Mutating a nanobody against a DUF6894 family protein

The site on this DUF6894 family protein from Tardiphaga sp. posed a problem of mixed chemistry. Charged side chains lay beside small hydrophobic patches across helices, strands and a loop, so a binder had to cover the nonpolar surface without stranding polar groups. Every structure and binding outcome here was computed, and nothing was measured.

Target sequence: MPRYSLNIEYDDGSTLADEDGAEFPDINAAIVEARKSLKALVCDTIDTDGNRVATYIHIGDGSGIKRGVVSIGTVTPDCVKAALKAE

Starting nanobody: DVQLVESGGGLVQPGGSLRLSCAYSGSISRVHIIDWYRQAPGKERELVAGIFFGEGNYADSTNYADSVKGRFTISRDSAKNTVYLQMNSLKPEDTAVYYCNAEAERDYYYYDYWGQGTQVTVSS

This is the structural model for those sequences.
């Protein structure tokens, strides 16, 4: 199974690298997990009144080539939309 | 649907230059990756160059086949929804039909789309 890294970018431009990555059946499975992770990160920031909000997850392959991206605007759960409007 | 239209192919002498264009359009979501492939007679289609469209603080990310590194440059003009392949120092072995391929997101999935190809011939 191919390996993908899910690297977080925050609204202040800072990043958190996924050094190990994980194995997925394909890029689309990695995108599904990235969307799920981004939703959880945003909701957790709201619950903890955090200082920065995850805005992108950038998906790289095992060779370091970029293969995908998920943005906060594409994850539209009620939690995310309500929290962003309150901000 | 994503639609791809290649242009800029032709006949050129060895050492010459051509610039290929891939114009992409469609009623569906974002194009993330544009790749150029080529297929010479009697050969399999091969990846030549690719560009991933950067978002956030990330710049566009490019990659090249070893056989074209230093001679070919992929770039884009987002205002025109067009990706370019600048081909310099062309050699007879670059003779092929060149295809544009797009990976575009729809309903949380990346799908592949192909153009019809443009002929590049490098000959004296």
């Amino acid at each position: 199974m191919p390996r993908y890294s899910l690297n977080i970018e925050y609204d202040d431009g800072s990043t958190l690298a996924d050094e190990d990555g994980a194995e997925f059946p394909d890029i689309n499975a990695a995108i599904v997990e990235a969307r799920k992770s981004l939703k959880a990160l945003v909701c957790d920031t709201i619950d903890t009144d955090g200082n920065r909000v995850a805005t992108y997850i950038h998906i790289g392959d095992g060779s370091g080539i970029k293969r995908g991206v998920v943005s906060i605007g594409t994850v539209t759960p009620d939690c995310v939309k309500a929290a962003l409007k309150a901000e | 649907d994503v639609q791809l239209v290649e242009s800029g192919g032709g006949l050129v002498q060895p050492g010459g230059s051509l610039r290929l264009s891939c114009a992409y359009s469609g009623s569906i979501s974002r194009v993330h990756i544009i790749d150029w492939y080529r297929q010479a007679p009697g050969k399999e289609r091969e990846l030549v160059a690719g560009i991933f469209f950067g978002e956030g603080n990330y710049a566009d990310s490019t990659n090249y086949a070893d056989s074209v590194k230093g001679r070919f440059t992929i770039s884009r003009d987002s205002a025109k929804n067009t990706v370019y392949l600048q081909m310099n120092s062309l050699k007879p072995e670059d003779t092929a039909v060149y295809y544009c391929n797009a990976e575009a997101e729809r309903d949380y999935y990346y799908y592949d789309y192909w153009g019809q190809g443009t002929q590049v011939t490098v000959s004296s």

Numbering runs sequentially along each chain, not by an antibody scheme. In the starting model, the nanobody's CDR2 lay against the target's strands, its framework residues S61 and N63 touched the target's loop at K66 and I65, and its CDR3 reached the helices. Each candidate was made from the incumbent, the best design so far, and compared with it. Mutated residues always belong to the binder, and their contact partners to the target.

Candidate 1. The mutation E55->I replaced a CDR2 glutamate that packed against V69 on a target strand. With this change, the nanobody was predicted to bind less strongly. The model could not place it reliably, so the contacts offered no explanation. Pairing isoleucine with valine looked chemically reasonable, but the starting design remained the incumbent.

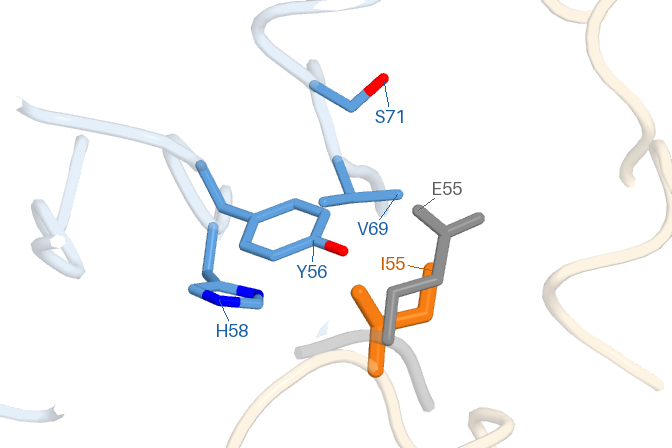
E55->I near target Y56, H58, V69 and S71, with the old side chain gray, the new one orange and target residues blue. In every panel, a dashed line is a polar contact in that particular model; the text counts only contacts that most of the models share.

Candidate 2. R30->I changed a CDR1 arginine that had no persistent contact with the target. This made for a far better predicted binder and a new incumbent. I30 made no lasting contact either, although binder Y58 gained packing against target E9, and binder E55 lost its packing on V69. These shifts did not explain so large a gain. Removing a positive charge near a fairly basic site, or altering the shape of CDR1, may have helped indirectly.

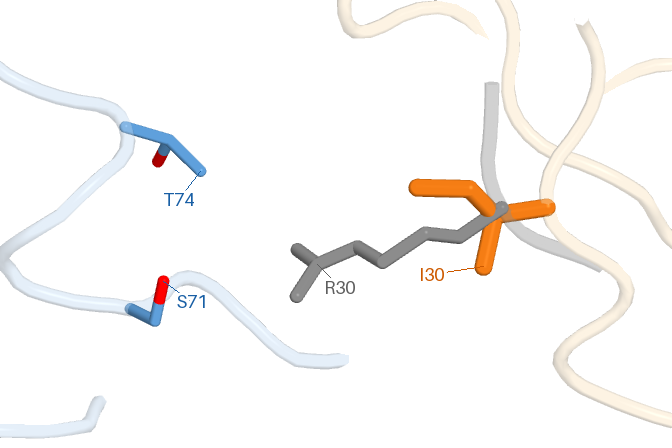
R30->I with target S71 and T74.

Candidate 3. E55->F, Y58->I and Y108->F came together. E55 now only grazed E9, Y56, H58 and V69, its CDR2 neighbor Y58 packed against E9, T15, H58 and K66, and Y108 in CDR3 lay on R35 and T74. The computed binding call was a loss. F55 packed on Y56 and V69, I58 on Y56 and H58, and F108 kept both of the tyrosine's partners. Added hydrophobic surface may have suited this partly polar site poorly, but no single mutation could be blamed, and none was kept.

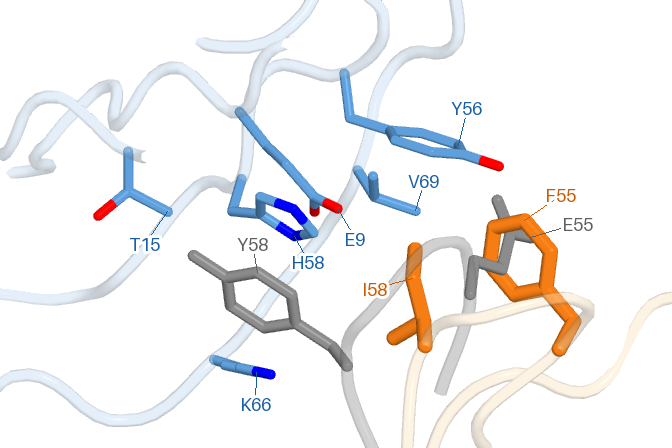
Y58->I and E55->F with target E9, T15, Y56, H58, K66 and V69.

Candidate 4. Y108->S shrank the CDR3 tyrosine that rested on the target's helical residues R35 and T74. Predicted binding went down, and the incumbent stood. Serine still touched R35 and formed a hydrogen bond with it, but no longer reached T74. An exposed hydrogen bond competes with water, and this one probably could not repay the loss of a broad ring spanning both residues.

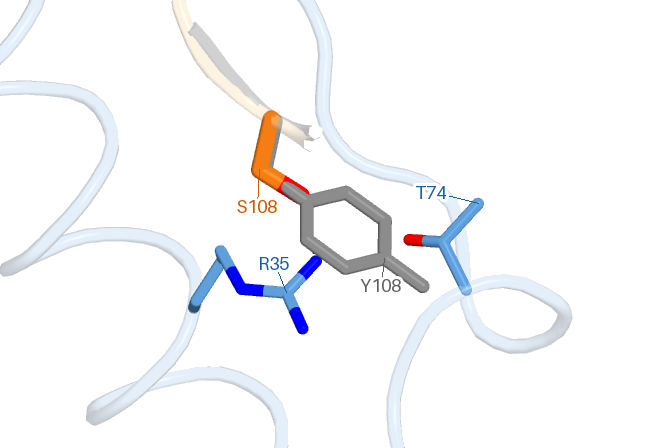
Y108->S with target R35 and T74.

Candidate 5. E55->F was tried alone, replacing the glutamate that brushed E9, Y56, H58 and V69. The predicted call was far worse, and the mutation was dropped. No dependable pose emerged to show why. Since isoleucine had also fared badly here, the position seemed to disfavor large hydrophobic side chains, even though phenylalanine had found packing partners in candidate 3.

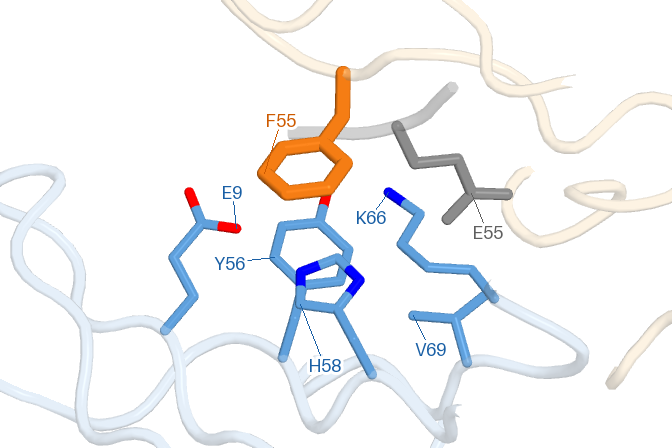
E55->F with target E9, Y56, H58, K66 and V69.

Candidate 6. I33->V, E103->Y and Y110->M altered CDR1 and CDR3. I33 packed on R67, and E103 formed a salt bridge with that same arginine. Y110 packed against I27, I31 and G68, while its backbone hydrogen-bonded to N28 and its hydroxyl to the backbone of V69. Together the mutations sharply lowered predicted affinity and were discarded. The complex had no credible pose. Disturbing both partners of R67 and removing a well-connected ring were all plausible causes, which this candidate could not separate.

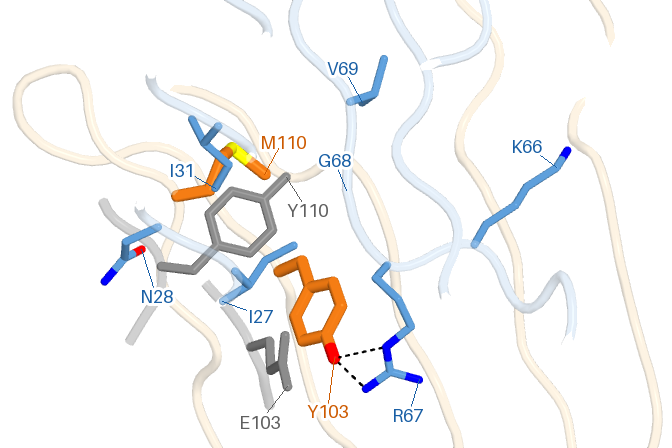
Y110->M and E103->Y with target I27, N28, I31 and K66 through V69.

Candidate 7. Y58->S removed the ring lying against E9, T15, H58 and K66, while E103->Q neutralized the salt-bridge partner of R67. So edited, the nanobody was expected to bind more strongly, and it became the incumbent. S58 hydrogen-bonded to K66, and Q103 to R67. Small or neutral polar groups may have met these basic residues with less crowding or a lower cost of shedding water, though the credit belonged to the pair.

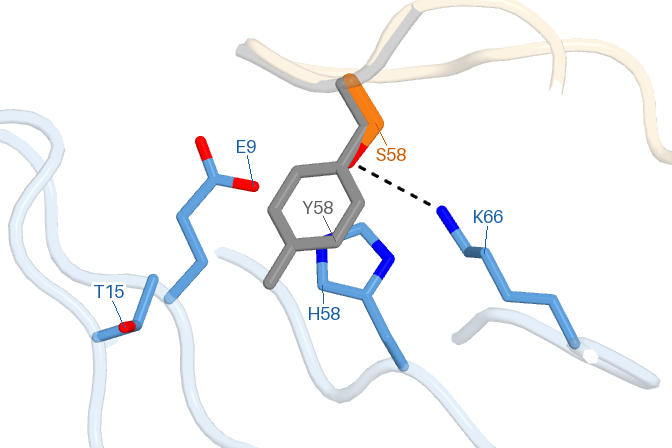
Y58->S with target E9, T15, H58 and K66.

Candidate 8. I34->V, Q103->I and Y109->R were combined. I34 in CDR1 had no stable target contact, Q103 hydrogen-bonded to R67, and Y109 in CDR3 packed on N28. The result was a better binder by prediction, and all three mutations were carried forward. V34 stayed out of contact, I103 only skimmed R67, and R109 still packed on N28. With a hydrogen bond lost and no new partner gained, the contacts did not account for the improvement. A change in loop support was one possibility.

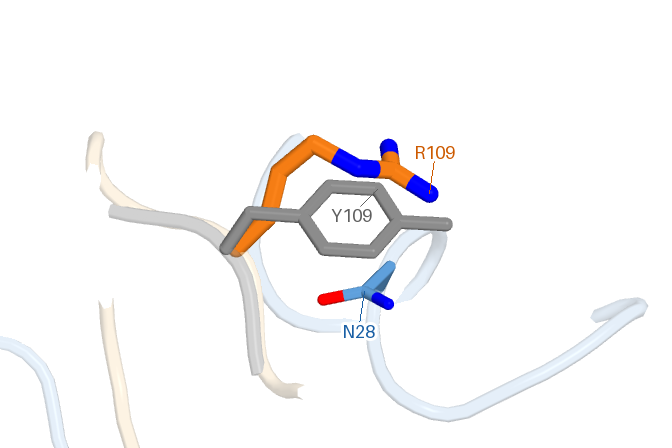
Y109->R with target N28.

Candidate 9. E55->S and Y110->S put serines in place of the glutamate grazing Y56, H58 and V69 and the tyrosine bridging the I27–I31 helix and the G68–V69 strand. The modelled call was a large loss, leaving the incumbent in place. The binder could not be positioned with confidence. Serine at 110 was presumably too short to span that gap, but the mutation at 55 could also have contributed.

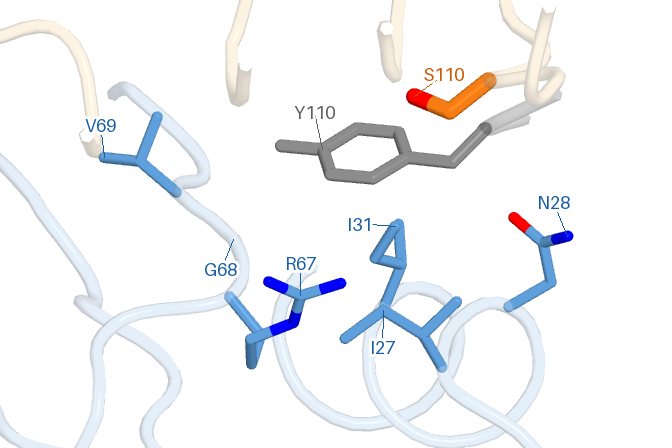
Y110->S, laid onto the earlier design's pose, with target I27, N28, I31 and R67 through V69.

Candidate 10. R109->Y restored the original tyrosine in place of the arginine packing on N28. Predicted binding stayed about where it was, so the incumbent kept R109. Tyrosine packed on N28 too, suggesting that either long side chain could supply this contact regardless of charge. By inference, the gain in candidate 8 owed more to I34->V, Q103->I or both.

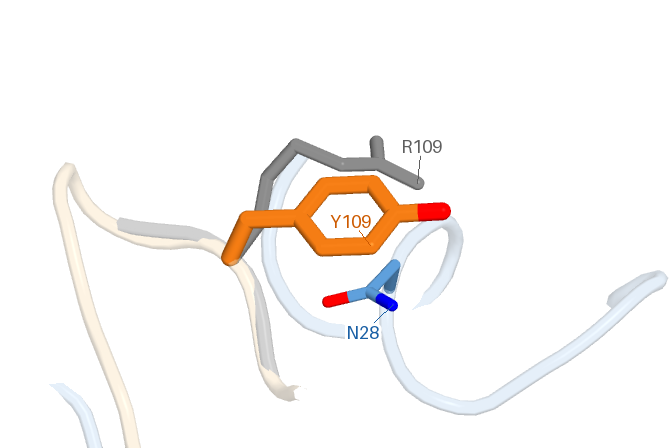
R109->Y with target N28.

Candidate 11. I103->R accompanied R109->Y, changing the residues that lightly touched R67 and packed on N28, respectively. The computed call was worse, and neither was adopted. Y109 retained N28, while R103 left R67 and made only a glancing contact with I27. Because R109->Y alone had been neutral, I103->R was the likely cause. Repulsion from R67 would fit, since acidic, neutral polar and nonpolar residues had each served at 103 in an incumbent.

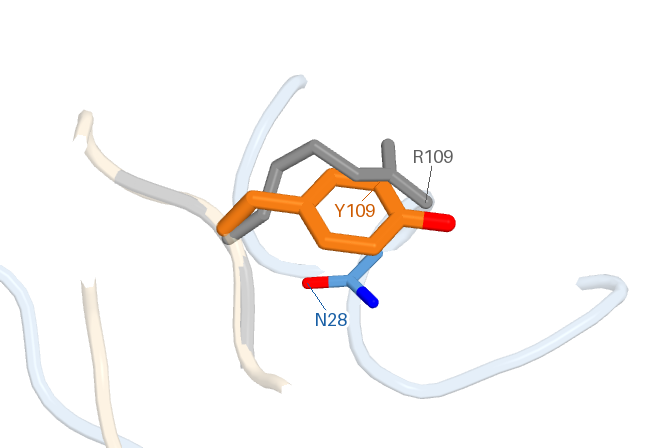
R109->Y beside target N28.

Candidate 12. N57->K replaced a CDR2 asparagine that packed against E9 and hydrogen-bonded to it through both backbone and side chain. This left predicted affinity essentially unchanged, and N57 was retained. Lysine might have paired with the glutamate, but it formed no lasting target contact. The bonds to E9 apparently contributed less than their tidy geometry suggested.

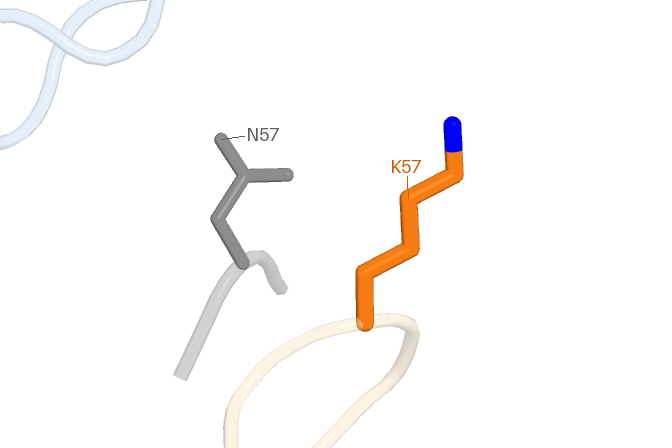
N57->K, with the old binder laid onto the new pose and no target residue close enough to draw.

Candidate 13. F52->L, S58->E and Y110->Q were made together. F52 in CDR2 lay along K66, R67, G68 and V69, S58 by now only brushed E9, H58 and K66, and Y110 joined helix to strand. This binder was predicted to hold the target far less strongly and was set aside. It yielded no trustworthy pose. Losing two broadly packed rings probably mattered, although an acid placed near E9 could also have hurt.

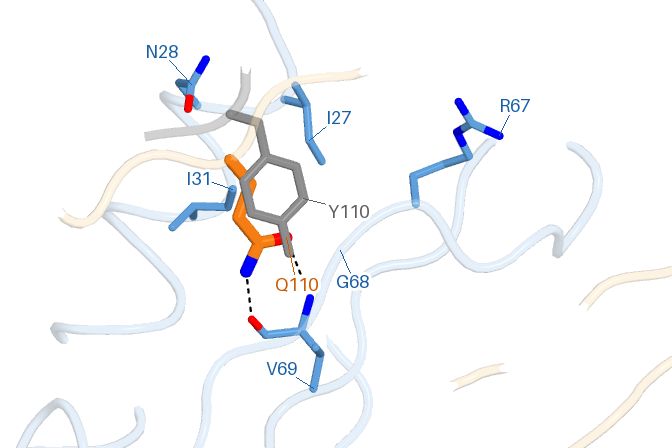
Y110->Q with target I27, N28, I31 and R67 through V69.

Candidate 14. Y110->V changed only the tyrosine that packed on I27, I31 and G68 and hydrogen-bonded to N28 and V69. It made for a far worse predicted binder, with no reliable pose, and was not kept. Here the effect of position 110 was isolated. Valine was hydrophobic, but lacked the ring's reach and the hydroxyl that met the V69 backbone. Its branching may also have disturbed the loop's own backbone bond to N28.

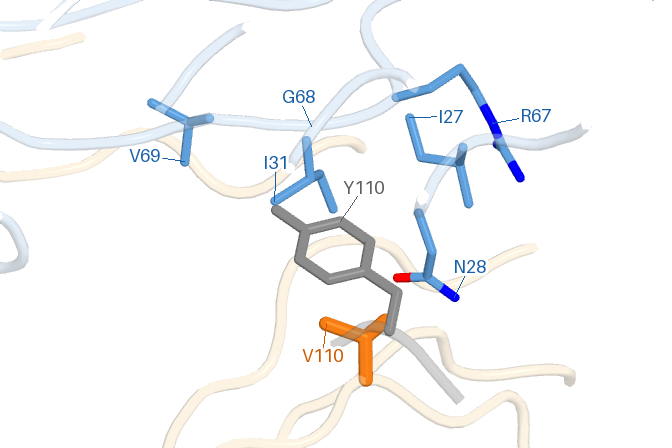
Y110->V, laid onto the earlier design's pose, with target I27, N28, I31 and R67 through V69.

Candidate 15. F52->M and Y110->E replaced the ring covering K66 through V69 and the ring beside I27, I31 and G68. The predicted binding call was a heavy loss, and the incumbent stayed. The model settled on no convincing arrangement. A carboxylate would likely be costly to bury beside two isoleucines, and flexible methionine might cover the strand less well, but their shares were unknown.

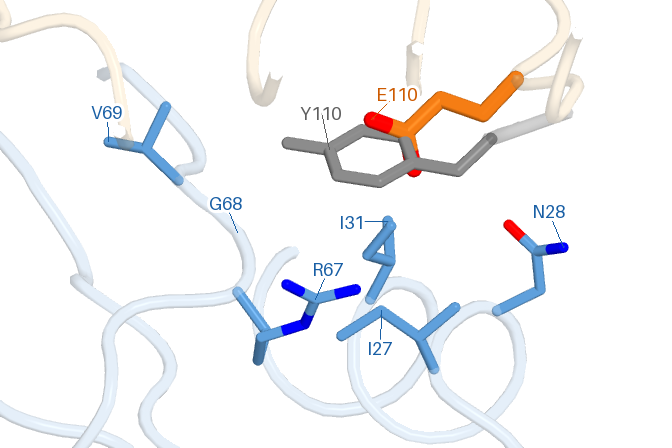
Y110->E, laid onto the earlier design's pose, with target I27, N28, I31 and R67 through V69.

Candidate 16. N57->D turned the asparagine bonded to E9 into an acid of similar shape. Computed binding held roughly steady, and the incumbent was unchanged. D57 had no persistent target contact, and binder S61 also lost its packing on K66. With both charges tolerated at 57 and neither engaging E9, this contact appeared dispensable.

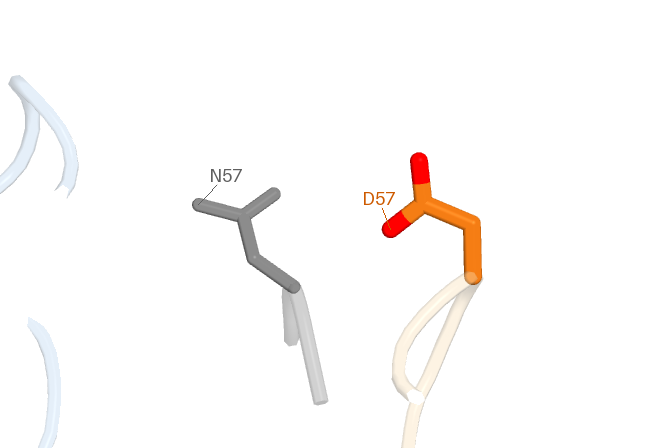
N57->D, with the old binder laid onto the new pose and no target residue near enough to show.

Candidate 17. I103->P and Y110->Q changed the CDR3 residue skimming R67 and the tyrosine nestled against I27, I31 and G68. The call from the prediction was far worse, so both were dropped. No pose was dependable. Proline could have distorted the base of the loop, but losing the tyrosine seemed sufficient, given candidate 14.

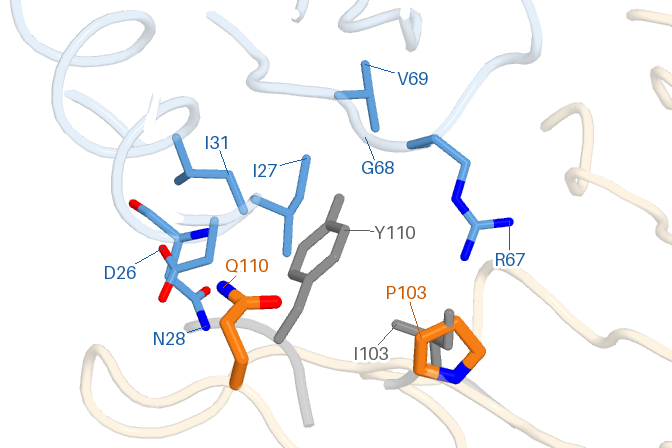
Y110->Q and I103->P, laid onto the earlier design's pose, with target D26 through N28, I31 and R67 through V69.

Candidate 18. Y108->F removed the hydroxyl from the ring on R35 and T74, and Y110->R replaced the tyrosine between helix and strand. The pair greatly lowered expected affinity and was rejected. Again the model gave no firm placement. F108 had preserved its contacts in candidate 3, so suspicion fell mainly on R110, which would bring positive charge to a nonpolar patch near R67.

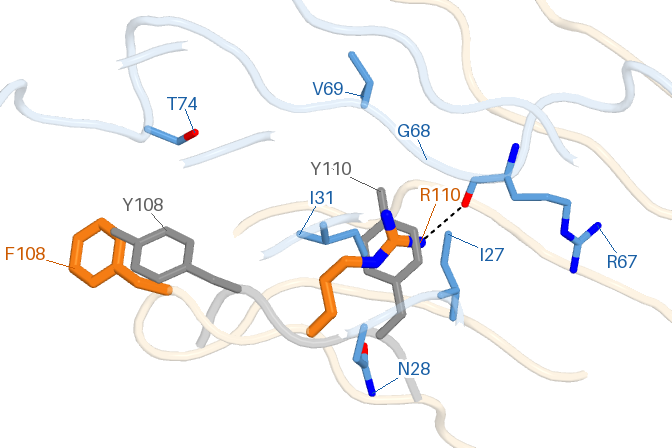
Y110->R and Y108->F with target I27, N28, I31, R67 through V69 and T74.

The best design overall was candidate 8, which differed from the start by R30->I, I34->V, Y58->S, E103->I and Y109->R. It was predicted to bind far better than the starting nanobody, with a moderately confident interface. In its model, binder D35 formed a salt bridge with target R67, the role first held by E103.

Final nanobody: DVQLVESGGGLVQPGGSLRLSCAYSGSISIVHIVDWYRQAPGKERELVAGIFFGEGNSADSTNYADSVKGRFTISRDSAKNTVYLQMNSLKPEDTAVYYCNAIAERDYRYYDYWGQGTQVTVSS

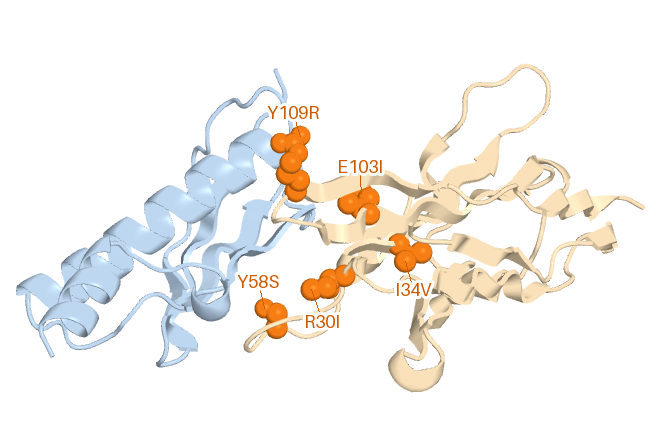
The whole final complex, with the target pale blue, the binder pale orange and the side chains that differ from the start as orange spheres.

Above all, the predictions favored tyrosine at binder position 110, packing on target I27, I31 and G68 and hydrogen-bonding to N28 and V69. Every candidate lacking it fared far worse, though only valine was tested alone and no other aromatic was tried. They also favored a ring at 108 over serine for spanning R35 and T74. Phenylalanine at 52, covering K66 through V69, appeared worth keeping, although it was only ever changed alongside Y110. Around target R67, the favored arrangement was I33 for packing, D35 for charge pairing and an uncharged residue at 103.

Elsewhere, the predictions preferred isoleucine to arginine at 30, and supported serine at 58 and valine at 34 as parts of combined changes. Position 109 accepted arginine or tyrosine, and 57 tolerated either charge. The changes to avoid were large hydrophobic residues in place of E55, arginine at 103, and any small, flexible or charged substitute for Y110.